# A nanobody against a YbjN domain

Our target is a YbjN domain-containing protein from Pseudomonadota: MDSSDFIQVSDLRSLDKAIRKLGIEAIEGVENGVPVLTVTIGRTLFMATIHNQCLKLMYRLRESDQPGGVDFSNKWNMYNFMGTLIPFTDGYAMKHETLVSNGIVAGNLKDTLTCFAQSISKFQNEWFTLTT

Our starting binder is this nanobody: QVQLAESGGGLVQAGGSLRLSCAASGRAFIIIYQGWFRQAPGKERDFVAGINWDDGDTYYADSVKGRFTITRDNYKNTLYLQMDSLKPEDTAVYYCKGIGQDVPEFESYTVWGQGTLVTVSS

A model of the two together, with the target as the first chain:
Amino acid sequence: MDSSDFIQVSDLRSLDKAIRKLGIEAIEGVENGVPVLTVTIGRTLFMATIHNQCLKLMYRLRESDQPGGVDFSNKWNMYNFMGTLIPFTDGYAMKHETLVSNGIVAGNLKDTLTCFAQSISKFQNEWFTLTT
Amino acid sequence: QVQLAESGGGLVQAGGSLRLSCAASGRAFIIIYQGWFRQAPGKERDFVAGINWDDGDTYYADSVKGRFTITRDNYKNTLYLQMDSLKPEDTAVYYCKGIGQDVPEFESYTVWGQGTLVTVSS
């Protein structure tokens, strides 16, 4: 797949095909019993799916008995672009969504997935070294 | 469901050395980050050292830089903390912490070991 190719990613099957043609590992996973793709870049795993004509990427970190930090999340969102960090009562979610209703250039799909993985890794580095 | 088990704690004289181990076990899991925290009596749990399993980058608290070394064995799924030039101030329960993920799930989770006691006598 050439990085300048224009591709249609309108559903899970076409997304899976595109991701594999980019040389990125993806396997079927589940979210609440619904099939999604689990994408692996390095040791980073995240969900990818097509919902409402959007490419939706999601990563979750579950922290037992500890809420996600609101101040940490606010600072993260002020200084980082690829991935919005959302604190929950039991950890964090990071998400990124982009419209693909009219397709996407293959290189932009690859860059979106790679940058989201990099944001996850950066978040994990910053979070893991905090004393909580 | 990754489980972490620490070992290697004990009593050692100041200036001595210990090596802690943290073995990871479970079904179909990936370790993303792993590291060590410690808690002295009456104090908060503090970061000691950590490693990113993806790129191998290591991180150390200032109080242990140059004295402690974190390493890993991918074959054994085991993290090590080599502690040299030990001081009485290093006395604490040492906890292994990880960020793990069960394949093919996309949700990461934190996991703690049960701790291993290190006592450094003068």
């Amino acid at each position: 797949m050439d990085s300048s190719d224009f591709i249609q990613v309108s559903d899970l099957r076409s997304l899976d095909k595109a991701i594999r043609k980019l040389g990125i590992e993806a396997i079927e996973g589940v979210e609440n019993g619904v099939p999604v793709l689990t994408v692996t870049i390095g040791r980073t795993l995240f969900m990818a799916t097509i919902h409402n004509q959007c490419l939706k990427l999601m990563y979750r970190l579950r922290e037992s008995d500890q809420p996600g930090g609101v101040d940490f999340s606010n600072k993260w969102n002020m200084y980082n672009f690829m991935g919005t960090l959302i604190p929950f009562t039991d950890g964090y979610a990071m998400k990124h969504e982009t419209l693909v209703s009219n397709g996407i250039v293959a290189g932009n799909l690859k860059d979106t997935l790679t940058c989201f993985a990099q944001s996850i890794s950066k978040f994990q580095n910053e979070w893991f070294t905090l004393t909580t | 469901q990754v489980q972490l088990a620490e070992s290697g704690g004990g009593l050692v004289q100041a200036g001595g050395s210990l090596r802690l181990s943290c073995a990871a076990s479970g079904r179909a899991f990936i370790i993303i980050y792993q590291g060590w925290f410690r808690q002295a009596p009456g104090k908060e749990r503090d970061f000691v050292a950590g490693i990113n399993w993806d790129d191998g980058d290591t991180y150390y608290a200032d109080s242990v830089k140059g004295r402690f070394t974190i390493t890993r064995d991918n074959y054994k799924n085991t993290l090590y903390l080599q502690m040299d030039s030990l001081k009485p101030e290093d006395t604490a329960v040492y906890y292994c912490k990880g960020i793990g993920q069960d394949v093919p799930e996309f949700e990461s989770y934190t996991v703690w070991g049960q701790g291993t006691l290190v006592t450094v006598s003068s």

The binder's CDR3 loop pairs, backbone to backbone, with a target strand at Arg60 and Arg62. CDR1 and CDR2 meet a target loop at Arg43, while framework and CDR side chains gather around Phe128 on a target helix.

Every structure and outcome here is a model's prediction, and none comes from an experiment. We number each chain sequentially, without an antibody numbering scheme. Substitutions are always in the binder, and each candidate builds on the best design so far.

## CDR3 along the strand and helix

In our computational screen, Thr110Tyr is predicted to weaken binding. The threonine hydrogen-bonds to the target's Glu63 and pairs with its Arg62 backbone. With tyrosine, the model cannot place the binder reliably, perhaps because the ring is too large. We keep threonine.

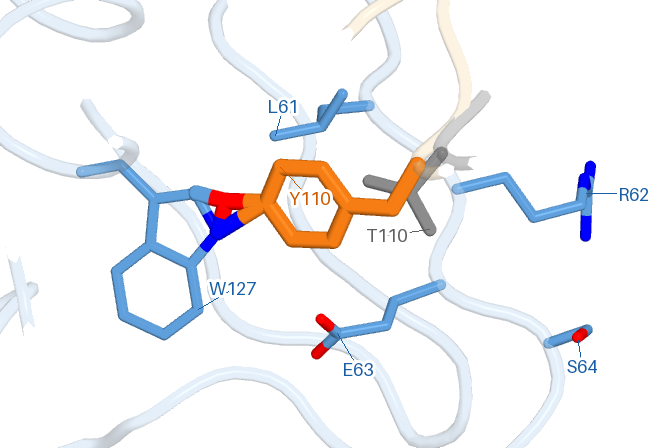
Thr110Tyr near target Leu61, Arg62, Glu63 and Trp127, with the old side chain gray, the new one orange and the target's residues blue. The close-ups each come from a single predicted structure, whose polar contacts are dashed; the description keeps to bonds found in a majority of the models.

With Lys97Phe and Glu105Tyr together, the modelled grip is looser than before. Lys97 lies against the target's Phe128, and Glu105 only grazes its Leu45. The aromatic replacements yield no trustworthy complex, so we cannot say which is responsible, and both are dropped.

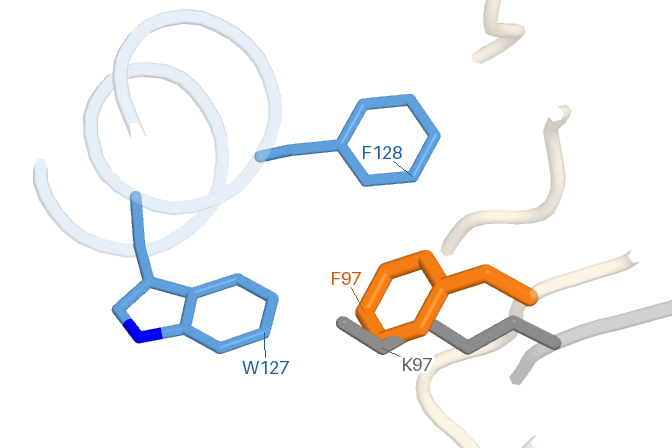
Lys97Phe beside target Trp127 and Phe128.

Combining Ile99Gly with Phe106Leu seems to hurt predicted binding. Ile99 covers the target's Gln124 and Phe128, while Phe106 rests on its Glu31, Phe46, Met47 and Met58. Both substitutions remove nonpolar surface, which may explain why the binder's position becomes uncertain. Neither stays.

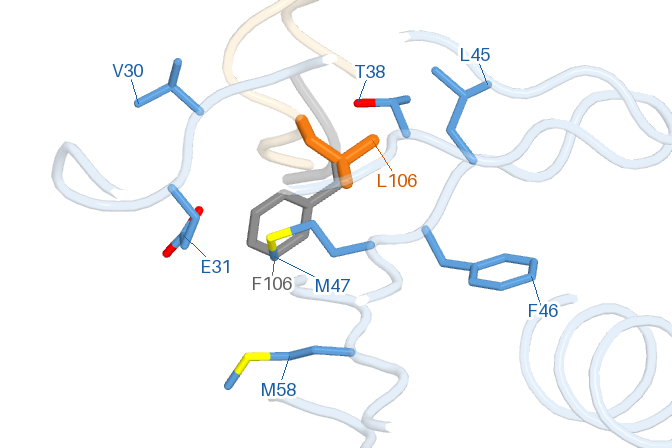
Phe106Leu among target Glu31, Phe46, Met47 and Met58.

Lys97Gln, on its own, shows poorer computed binding and no dependable pose. Glutamine is shorter than lysine and uncharged, so the reach along the target's Phe128, the charge, or both may matter. Lysine remains.

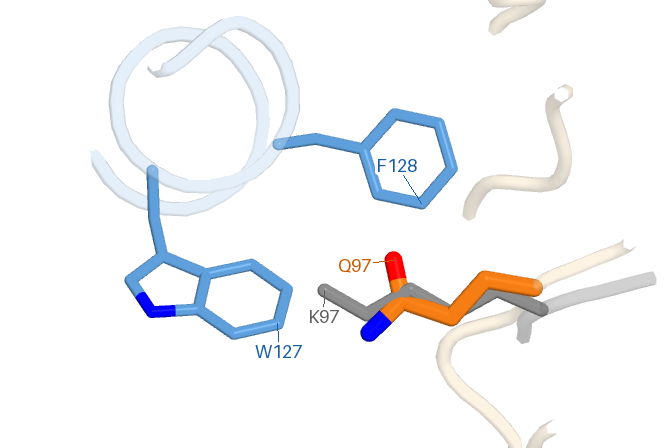
Lys97Gln beside target Trp127 and Phe128.

The binder with Thr110Val is a stronger predicted hit than the best design so far. Valine has threonine's shape, with a methyl replacing the hydroxyl. It gives up the hydrogen bond to the target's Glu63, keeps the backbone pairing, and nestles against target Leu61, Glu63 and Trp127. Elsewhere, binder Tyr33 loses its hydrogen bond to target Asn125. A compact nonpolar group apparently suits this spot, and we carry Val110 forward.

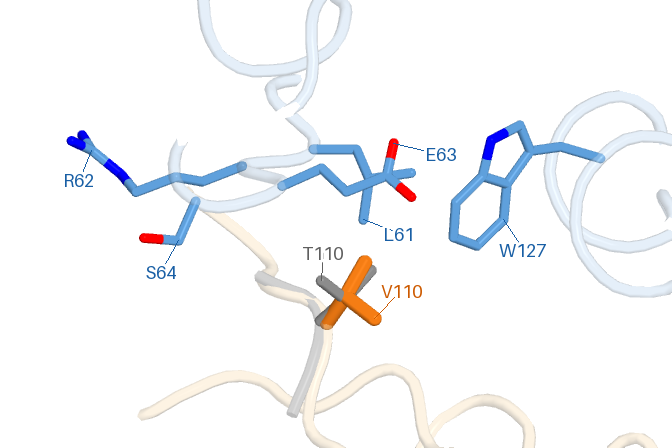
Thr110Val near target Leu61, Arg62, Glu63 and Trp127.

Gly98Lys is predicted to weaken binding severely. The glycine just brushes the target's Phe128, and with lysine no convincing complex forms. There may be no room for a long side chain, or the loop may need glycine's flexibility. We retain Gly98.

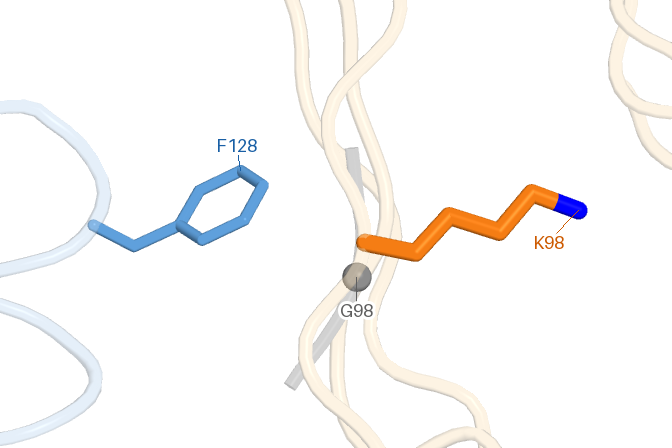
Gly98Lys near target Phe128.

With Phe106Asn and Ser108Gly, the modelled grip is about as tight as before. Asn106 trades the ring's packing for a hydrogen bond to the target's Val30 backbone and contact with its Thr38. Gly108 loses serine's hydrogen bond to target Tyr59 but preserves the pairing with Arg60 and Arg62. Gains and losses may cancel, and the pair is not adopted.

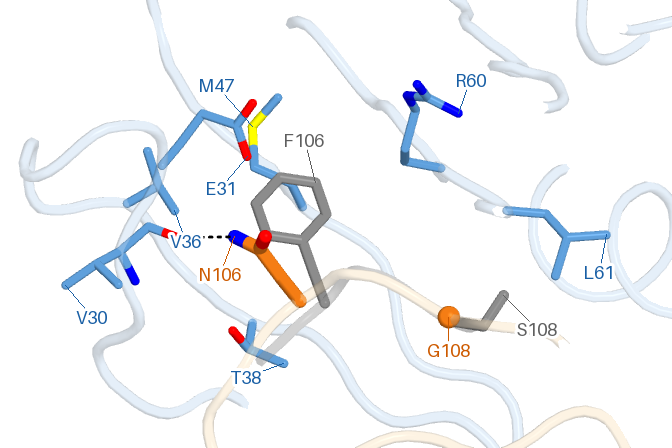
Phe106Asn and Ser108Gly near target Val30, Thr38, Met47 and Arg60.

The Gln101Trp change seems to hurt in the model. Glutamine sits against the target's Leu45, and although tryptophan offers more nonpolar surface, the binder no longer docks with any certainty. The ring may be too bulky, so Gln101 stays.

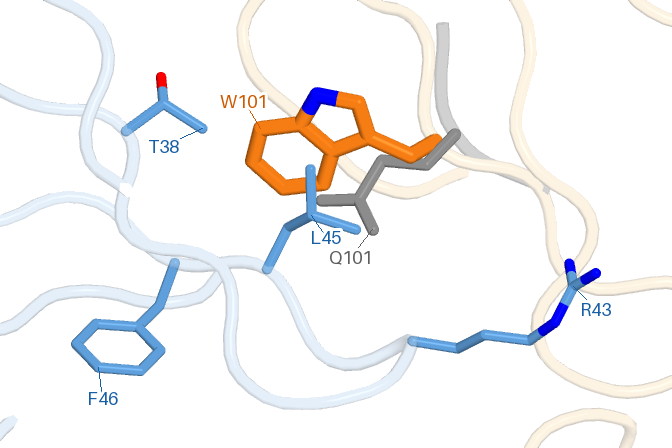
Gln101Trp near target Thr38, Arg43 and Leu45.

## CDR1, CDR2 and CDR3 around the helix and Arg43

Tyr33Ile shows better predicted binding. Tyrosine, by now without its hydrogen bond, touches the target's Asn125 and Phe128, and isoleucine adds Gln124. Binder Ile32, Glu44 and Ser108 also gain packing, although binder Asp54 and Ser108 each lose a hydrogen bond. The smaller branched side chain may let the binder settle against the helix. We keep Ile33.

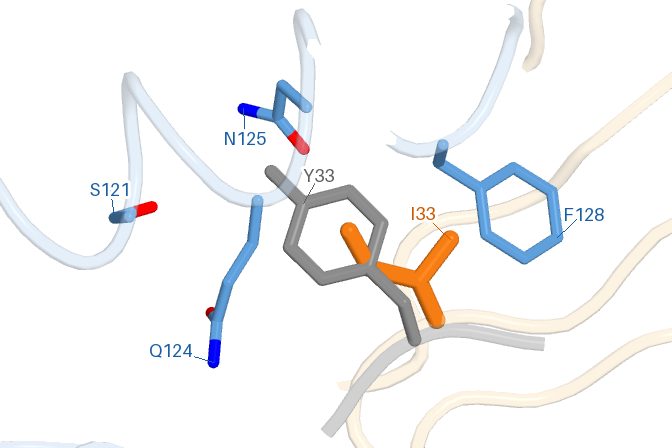
Tyr33Ile against target Gln124, Asn125 and Phe128.

With Trp53Phe and Ser108Asp, we get a stronger computed hit than the best design so far. Phe53 still lies against the target's Arg43, and its backbone now hydrogen-bonds to that residue. Asp108 keeps the strand pairing and the bond to target Tyr59, and its carboxylate also reaches Gln124, linking strand to helix. Binder Asp54 and Gln101 gain bonds to the Arg43 backbone, while a little packing is lost elsewhere. We cannot divide the credit, and both go forward.

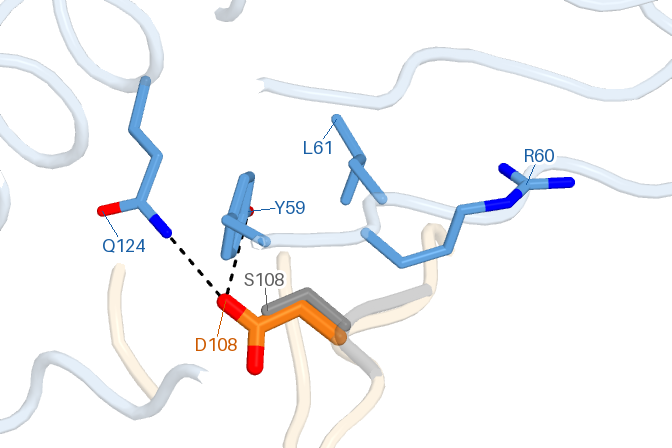
Ser108Asp among target Tyr59, Arg60, Leu61 and Gln124.

Our screen predicts that Gly35Ile with Gln101Leu greatly weakens binding, and it finds no reliable pose. Gly35 sits at the fringe of the target's Phe128, where isoleucine may crowd the interface. Leucine, meanwhile, cannot make glutamine's hydrogen bond to the target's Arg43 backbone. Either could be responsible, and we discard both.

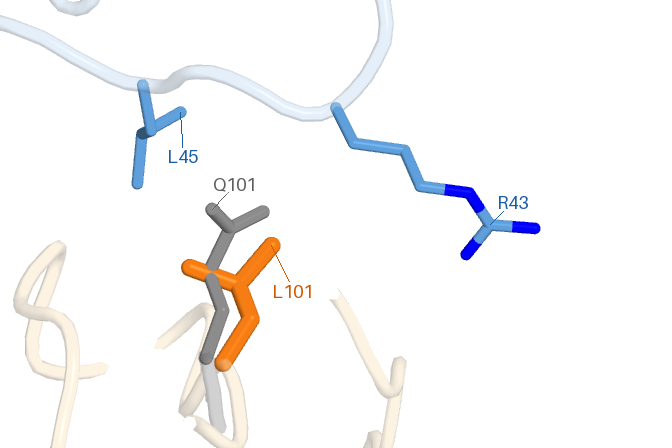
Gln101Leu near target Arg43 and Leu45.

The Phe53Gln and Asp108His variant has a looser predicted grip. Gln53 still touches the target's Arg43, but both it and binder Ile31 lack the earlier backbone bonds to that residue. His108 keeps the strand pairing and picks up target Leu45 and a bond to the Arg60 backbone, yet loses the bonds to Tyr59 and Gln124. The new contacts apparently fail to compensate, so Phe53 and Asp108 remain.

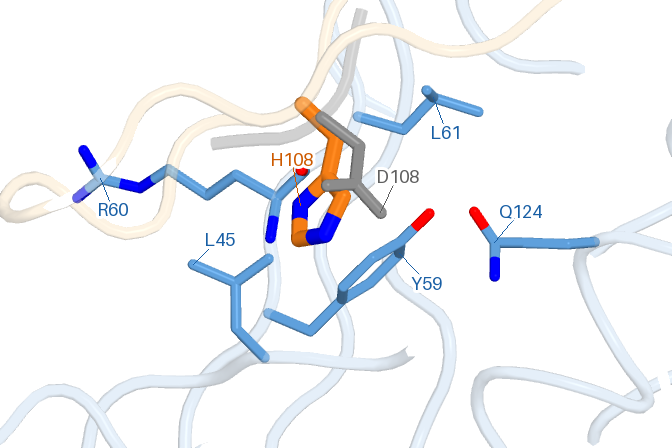
Asp108His among target Leu45, Tyr59, Arg60, Leu61 and Gln124.

Tyr109Asp seems to hurt modelled binding badly. The tyrosine has only glancing contact with the target's Leu61 and Arg62, whereas aspartate forms a salt bridge with Arg62. These contacts do not explain the result, though the ring may support CDR3's own shape. We keep tyrosine.

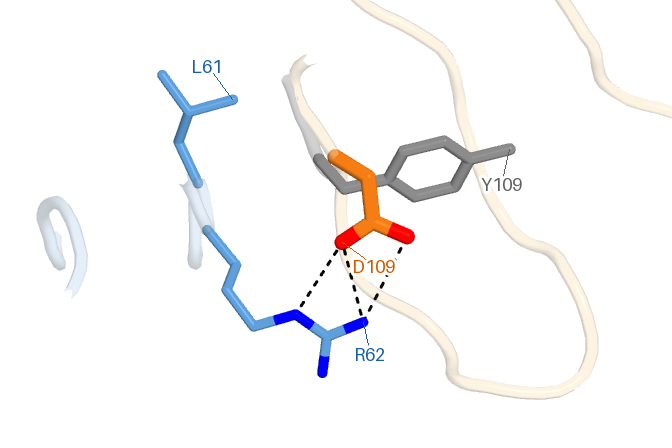
Tyr109Asp beside target Leu61 and Arg62.

Ile32Met with Gly35Pro shows much poorer predicted binding. Ile32 skims the target's Arg43 and Gln124, while Met32 lies against its Asn125. Pro35, like glycine, hardly meets target Phe128. The interface shifts: binder Phe37 gains packing and Asp54 a salt bridge, but binder Ile31 loses its bond to target Arg43, and Ile33 and Glu44 lose contacts. Proline may distort the binder's backbone, though its effect is not isolated. Neither substitution stays.

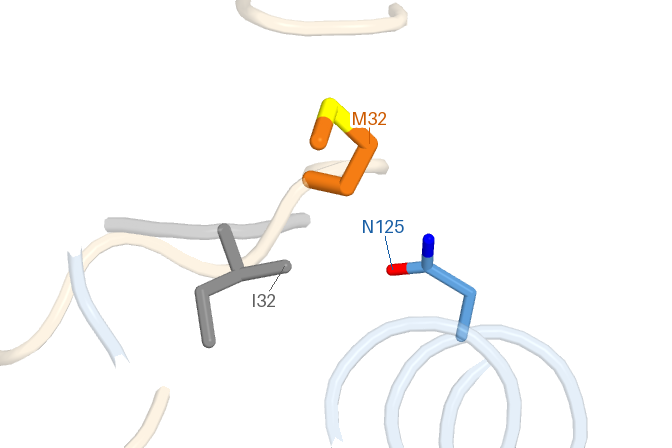
Ile32Met near target Asn125, with the old binder laid onto the new pose.

## The target's arginines and their neighbors

The binder with Glu107Val is a stronger predicted hit than the best design so far. By this stage the glutamate touches only the target's Arg60, without its initial salt bridge to Arg62. Valine rests on both arginines. Their long side chains offer nonpolar surface, and valine favors an extended backbone, so both effects may contribute. We adopt Val107.

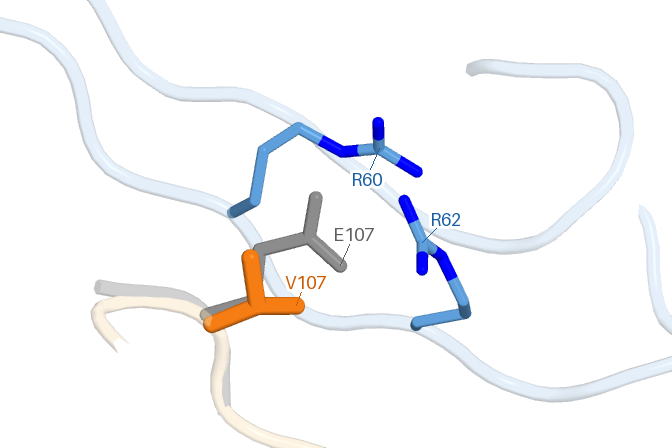
Glu107Val beside target Arg60 and Arg62.

Asp54Glu with Pro104Gly is predicted to strengthen binding. The longer Glu54 preserves aspartate's packing and hydrogen bond at the target's Arg43 and extends to its Gly42. Position 104 makes no lasting target contact before or after, though glycine may relax the loop. We cannot separate the two effects, and both are kept.

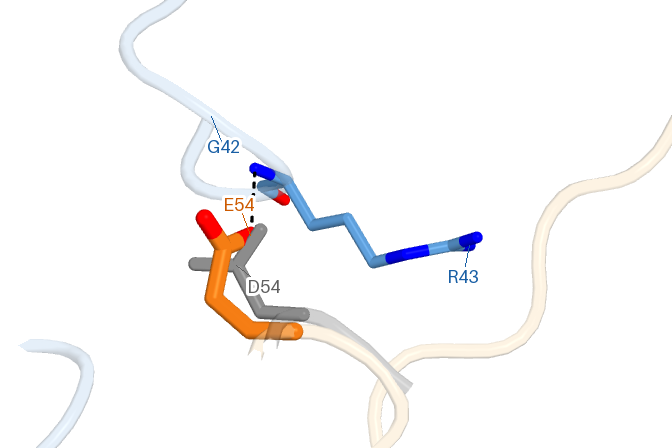
Asp54Glu beside target Gly42 and Arg43.

With Val110Gly, the computed grip is looser than before. The backbone still pairs with the target's Arg62, but the packing on its Leu61, Glu63 and Trp127 disappears, and several binder contacts around the helix go too. Binder Lys97 gains hydrogen bonds to the target backbone, apparently too little to compensate. Valine stays.

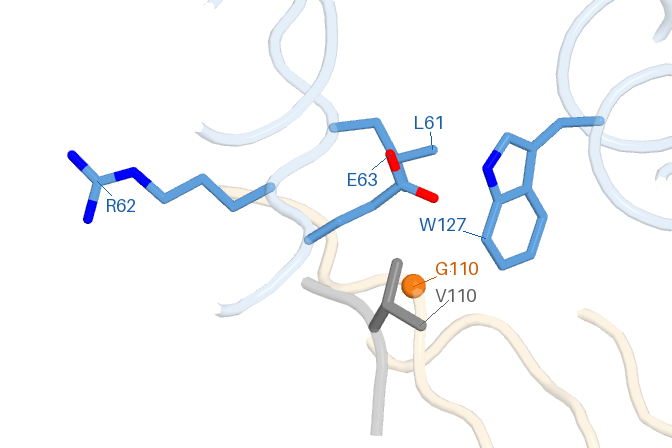
Val110Gly near target Leu61, Arg62, Glu63 and Trp127.

## What this target wants

The best design overall carries Tyr33Ile, Trp53Phe, Asp54Glu, Pro104Gly, Glu107Val, Ser108Asp and Thr110Val. It is predicted to bind far better than the start, with a confidently modelled interface.

Its sequence is: QVQLAESGGGLVQAGGSLRLSCAASGRAFIIIIQGWFRQAPGKERDFVAGINFEDGDTYYADSVKGRFTITRDNYKNTLYLQMDSLKPEDTAVYYCKGIGQDVGEFVDYVVWGQGTLVTVSS

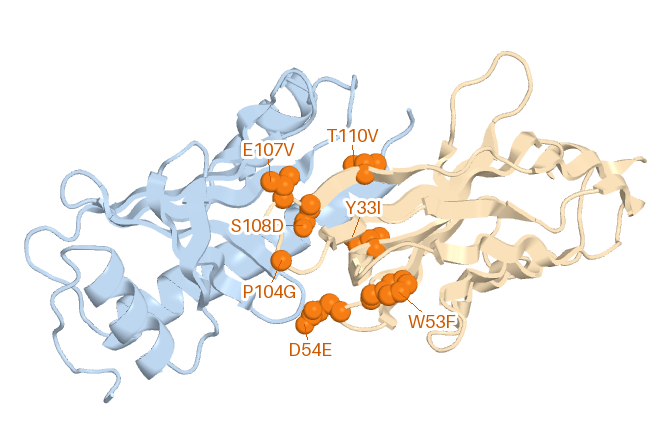
The whole final complex, with the target pale blue, the binder pale orange and the side chains that differ from the start as orange spheres.

Along the target's strand, the predictions favor backbone pairing through binder positions 108 and 110. Position 110 prefers a compact nonpolar side chain: valine outperforms threonine and glycine, while tyrosine fares worse than threonine. Valine also suits position 107, against the target's arginines. Asp108, adopted in a pair, bridges target Tyr59 and Gln124.

On the helix, the predictions favor surrounding target Phe128 with binder Ile33, Phe37, Phe47, Ile99 and the long side chain of Lys97. At target Arg43, they favor packing from binder Phe53 and Glu54, with hydrogen bonds involving those residues, Ile31 and Gln101, although the substitutions at 53 and 54 are tested only in pairs.

The predictions argue against shortening Lys97, putting tryptophan at 101 or lysine at 98, and trading Tyr109 for aspartate. Both candidates that replace Gly35 also fare very poorly, each alongside another substitution. Residues that hardly touch the target can still matter, and a new salt bridge does not guarantee better predicted binding.